Design review: a nanobody against a bacterial Bro-N domain-containing protein

The target was a bacterial Bro-N domain-containing protein, possibly a single domain of it.

Target sequence: MDTHLAVFEGKQIRKLMHHGEWWFSVTDICTVLTESPDGGAYWRKLKQRLLEEGSQVVTFCHGLKLEASDGKKYETDCANTEGVFRIIQSIP

The binder was a 116-residue nanobody (VHH), numbered here sequentially along the chain rather than by an antibody scheme.

Starting sequence: EVQLVESGGGLVQAGGSLRLFCAASGFTVSKYLMAWLRQAPGKRREWVALIFSEDFILYADSVKDRFTISRDNAKNTVSLQMNSLKPEDTAIYFCARIGRKEGTLWGQGTQVTVSS

The site on the target spanned strand residues (Ala6 to Phe8, Ile13, Phe24), helical residues (including Ile29, Val32 to Thr34, Thr81, Val84, Phe85 and Ile88) and loops bearing Glu9, Glu35 and Ile91. All structures and effects on binding described here were computed, not measured. Each trial was made on, and compared with, the best design so far, called the parent.

Trial 1. The pair Y32K/F52R was predicted to underperform the parent. The binder's Tyr32, in CDR1, had only grazed target Phe8 and Glu9, while Phe52, in CDR2, had rested against target Phe8. The variant could not be placed reliably. Replacing a ring with a charge beside Phe8 may have been costly, but the mutations were not tested apart.

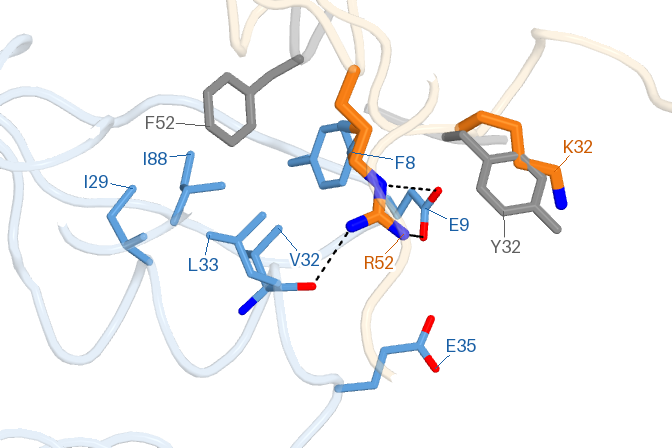
Y32K/F52R near target Phe8, Glu9 and Leu33, with old side chains in gray, new ones in orange and target residues in blue. Only one of the repeated predictions is pictured each time, with dashes for its possible hydrogen bonds; the discussion ignores those that don't recur across predictions.

Trial 2. With L58E, predicted affinity fell sharply. The binder's Leu58, in CDR2, had nestled among target Phe24, Thr81, Val84 and Phe85, and the glutamate variant yielded no trustworthy complex. This largely nonpolar patch probably offered nothing to offset the cost of burying a carboxylate.

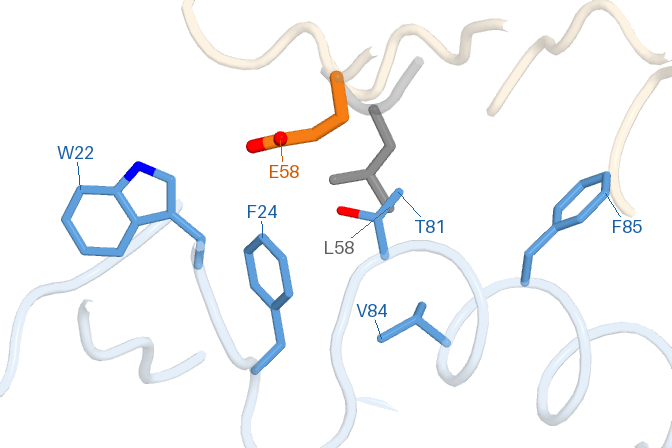
L58E with target Phe24, Thr81, Val84 and Phe85.

Trial 3. For this binder, L58S was predicted to hinder binding. Ser58 hydrogen-bonded to the backbone of target Thr81 and still touched Phe85, but no longer reached Phe24 or Val84. Binder Tyr32, Asp55 and Phe56 picked up contacts with target Glu9, Trp22 and Thr81, respectively. These gains apparently did not replace leucine's hydrophobic packing.

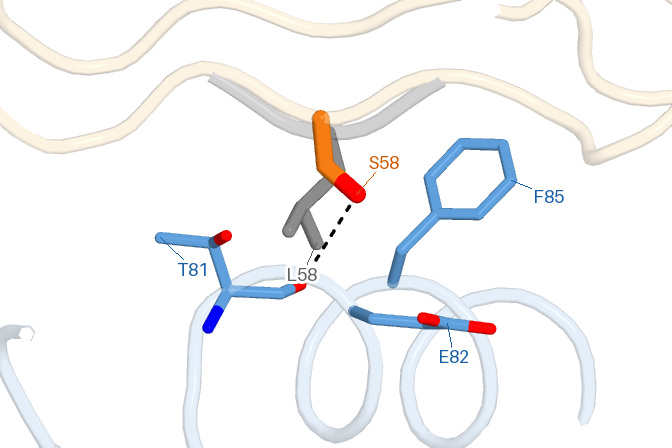
L58S with target Thr81, Glu82 and Phe85, the old binder laid onto the new pose.

Trial 4. Introducing L33Y weakened modelled binding. The binder's Leu33, in CDR1, had lain against target Phe8 and the target's own Leu33. Tyrosine kept those contacts and added a hydrogen bond to the target's Val32 backbone, while binder Phe52 reached target Ile88. The contacts alone did not explain the loss, though the larger ring may have crowded the interface.

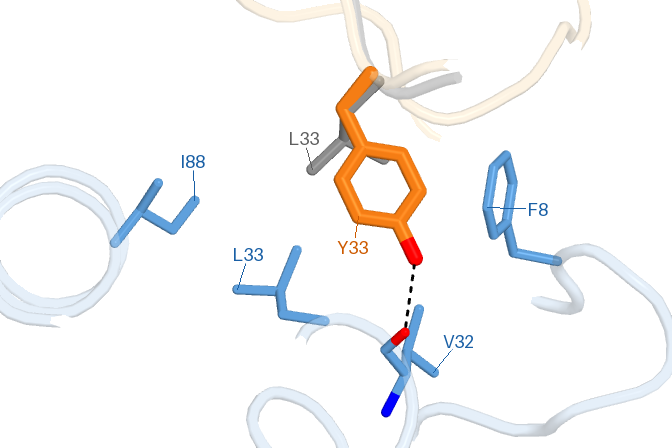
L33Y with target Phe8, Val32, Leu33 and Ile88.

Trial 5. Carrying L33A, the binder was expected to attach much more firmly, and this variant became the parent. Ala33 only brushed target Phe8, but framework Trp47 gained a hydrogen bond to target Gln89, and binder Phe52 now packed against target Leu33. Together with the tyrosine result, this suggested that a small residue here let its neighbours settle onto the target.

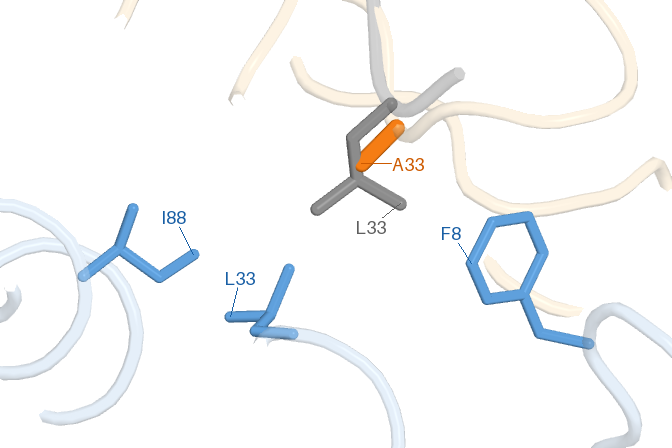
L33A with target Phe8, Leu33 and Ile88.

Trial 6. The mutation F56L improved predicted binding and was carried forward. In CDR2, Phe56 had contacted target Ala6, Ile13, Phe24 and Ile29. Leucine stayed on the same hydrophobic strand surface but gave up Ile29. An aromatic ring was evidently unnecessary, although the contacts did not reveal why leucine did better.

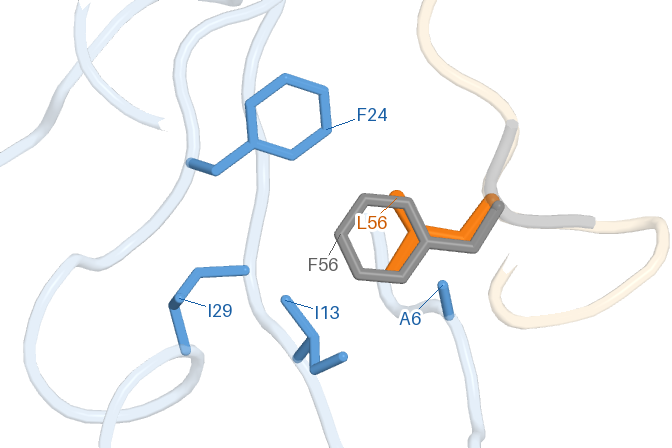
F56L with target Ala6, Ile13, Phe24 and Ile29.

Trial 7. G99H underperformed the parent in the prediction. Gly99, in CDR3, had made only glancing contact with target Leu33, whereas histidine hydrogen-bonded to target Glu35. The neighbouring binder residue, Arg100, lost its packing against Glu35 and met target Thr34 and Ile91 instead. The histidine may have pushed the charged arginine toward less suitable surroundings.

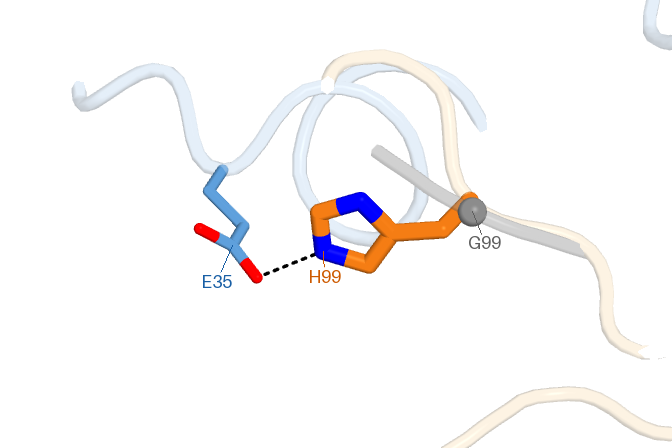
G99H with target Glu35.

Trial 8. With G99H/R100L, predicted affinity rose, and both mutations entered the parent. Binder Arg100 had hydrogen-bonded to the target's Val32 backbone and lain against Leu33 and Glu35. Leu100 instead packed among target Leu33, Thr34, Tyr42, Ile88 and Ile91, forming a main-chain hydrogen bond with Leu33. Binder His99 bonded to target Glu35 and the Leu33 backbone. Binder Ile98 and Lys101 gained contacts with target Ile88 and Thr34, respectively, while Asp55 lost a backbone hydrogen bond to target Lys15. Comparison with trial 7 showed that leucine suited this mostly hydrophobic pocket better than arginine when His99 was present; R100L was never tested alone.

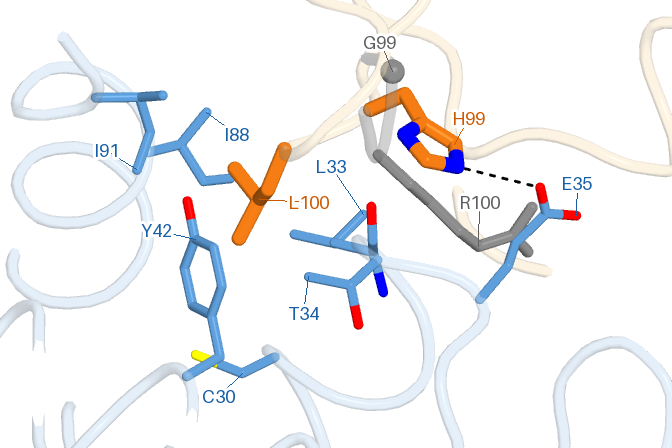
G99H/R100L with target Leu33, Thr34, Glu35, Tyr42, Ile88 and Ile91, the old binder laid onto the new pose.

Trial 9. S30H was roughly neutral for computed binding and was not kept. Both serine and histidine at this CDR1 position merely skimmed target Phe8 and Glu9. The position seemed too peripheral for the larger side chain to matter.

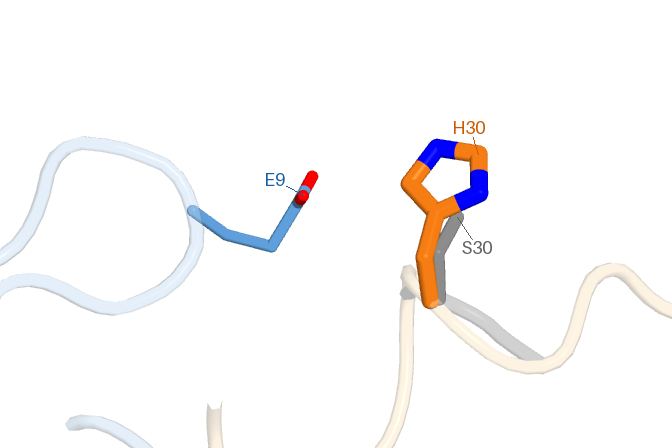
S30H with target Glu9.

Trial 10. Introducing S30G/L58V greatly weakened modelled binding. Binder Gly30 remained as marginal as serine, while Val58 held target Thr81 and Phe85 but fell short of Phe24 and Val84. Binder Trp47 also lost its hydrogen bond to target Gln89, Phe52 left target Phe8, and Ile98 left target Ile88. The shorter residue at 58 was the likelier cause, echoing the serine variant, but neither mutation was isolated.

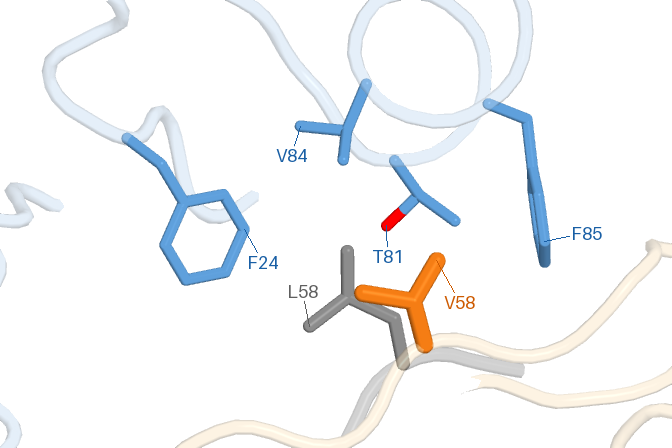
L58V with target Phe24, Thr81, Val84 and Phe85.

Trial 11. Carrying H99F, the binder was expected to attach less firmly. Phenylalanine lay against target Leu33, Thr34 and Glu35 but could not make histidine's hydrogen bonds to Glu35 and the Leu33 backbone. Binder Leu100 also lost touch with target Tyr42. A like-charge approach between binder Glu102 and target Glu35 disappeared, yet that relief apparently did not make up for the lost bonds and packing.

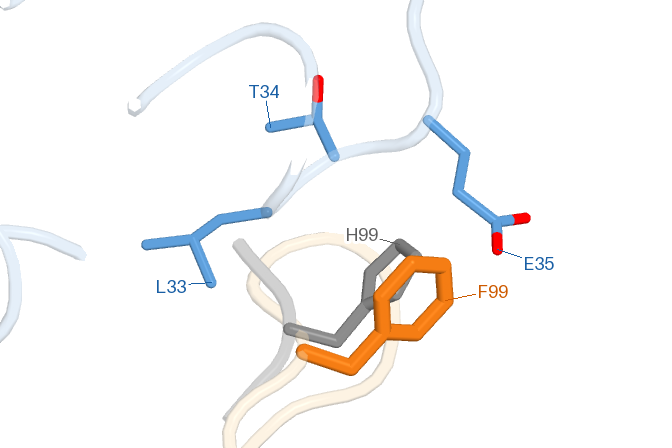
H99F with target Leu33, Thr34 and Glu35.

Trial 12. The mutation L100S reduced predicted binding. Serine kept the main-chain hydrogen bond with target Leu33 and added another to that backbone, but its packing shrank to Thr34 and Ile91. Binder Ile98 lost target Ile88, and His99 and Lys101 lost target Thr34, although Asp55 regained its bond to target Lys15. An underfilled pocket probably loosened CDR3 as a whole.

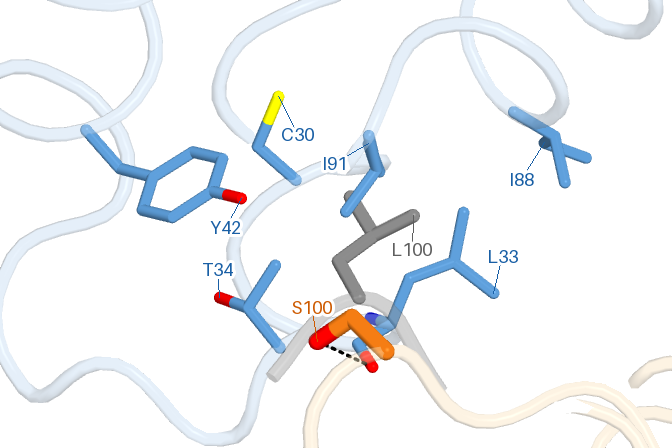
L100S with target Leu33, Thr34, Tyr42, Ile88 and Ile91.

Trial 13. The pair L50F/L100Y was predicted to fall far below the parent. Binder Leu50, in CDR2, had rested on target Phe85, and Leu100 had occupied the pocket beside target Tyr42 and Ile91. No dependable binding arrangement emerged. Either aromatic ring could have been too bulky, and the trial could not tell them apart.

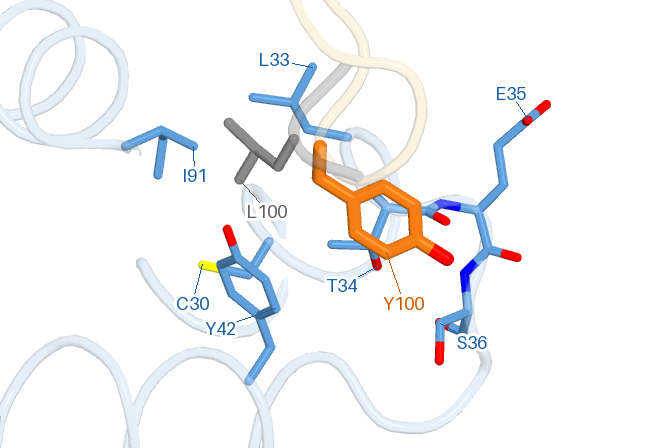
L100Y with target Leu33, Thr34, Tyr42 and Ile91, the variant laid onto the earlier design's pose.

Trial 14. With the reversion L56F, predicted affinity stayed about the same, and leucine was retained. Phe56 recovered target Ile29, while binder Phe52 lost that contact and Asp55 lost target Ala6. These changes may have cancelled out. Leucine's advantage in trial 6 thus seemed to depend on the rest of the binder, whose CDR3 had since changed.

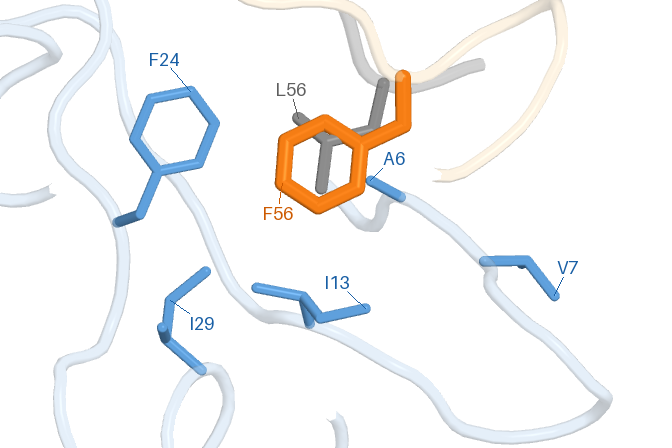
L56F with target Ala6, Ile13, Phe24 and Ile29.

Trial 15. For this binder, F52S/H99R was predicted to hinder binding severely. Binder Phe52 had covered target Phe8, Ile29, Val32 and Leu33, and His99 had bonded to target Glu35 and the Leu33 backbone. The variant's position on the target was left uncertain. Serine probably left that hydrophobic surface uncovered, and arginine may not have matched histidine's geometry, but their separate effects remained unknown.

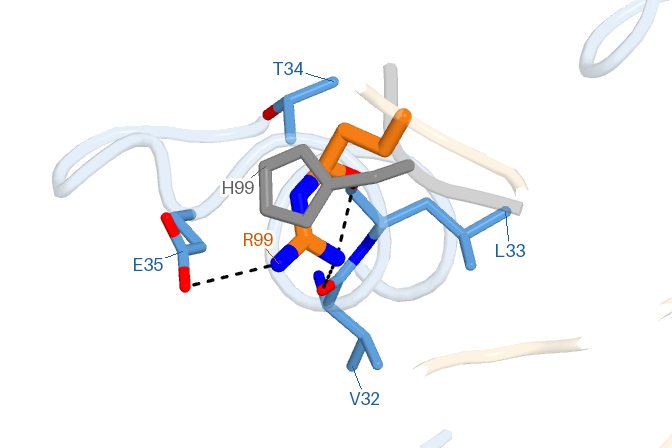
H99R with target Val32, Leu33, Thr34 and Glu35.

Trial 16. Introducing L100I greatly weakened modelled binding. Isoleucine still touched target Leu33, Thr34 and Ile91, but lost Tyr42, Ile88 and the main-chain hydrogen bond with Leu33. Binder Asp55 regained its bond to target Lys15. Branching next to the backbone may have kept CDR3 from seating properly, which could explain why isoleucine fared worse than serine, which had preserved the main-chain bond.

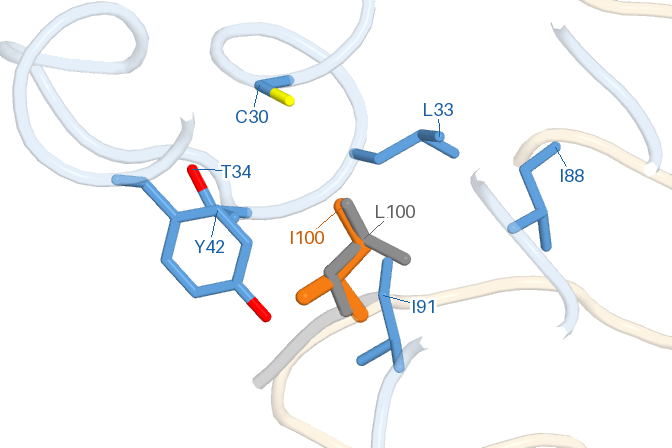
L100I with target Leu33, Thr34, Tyr42, Ile88 and Ile91.

The best design was the one from trial 8, carrying L33A/F56L/G99H/R100L. It was predicted to bind far better than the starting nanobody, with a confidently modelled interface.

Final sequence: EVQLVESGGGLVQAGGSLRLFCAASGFTVSKYAMAWLRQAPGKRREWVALIFSEDLILYADSVKDRFTISRDNAKNTVSLQMNSLKPEDTAIYFCARIHLKEGTLWGQGTQVTVSS

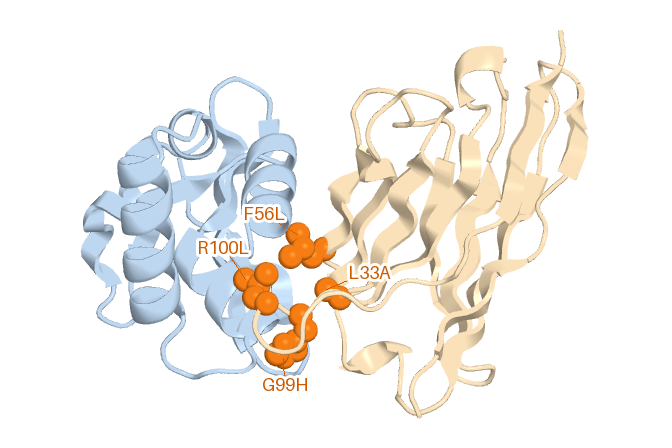
The whole final complex, with the target in pale blue, the binder in pale orange and side chains that differ from the start as orange spheres.

Overall, the predictions favored closely fitted hydrophobic side chains on this target. Leucine was preferred at binder position 58, against target Phe24, Thr81, Val84 and Phe85, and at 100, among target Leu33, Thr34, Tyr42, Ile88 and Ile91. Either leucine or phenylalanine served at 56, on the target's strands. Binder Phe52 covered the patch around target Phe8, and Trp47 and Leu50 lay on target Phe85, though none of these was varied alone. The predictions also favored a small residue at binder position 33 and, alongside Leu100, a histidine at 99 that could hydrogen-bond to target Glu35 and the Leu33 backbone.

They disfavored bulk at binder position 33, glutamate or serine at 58, a nonpolar ring at 99, and serine or isoleucine at 100, as well as His99 next to Arg100. Extra hydrogen bonds did not compensate for lost hydrophobic packing at 58 or 100.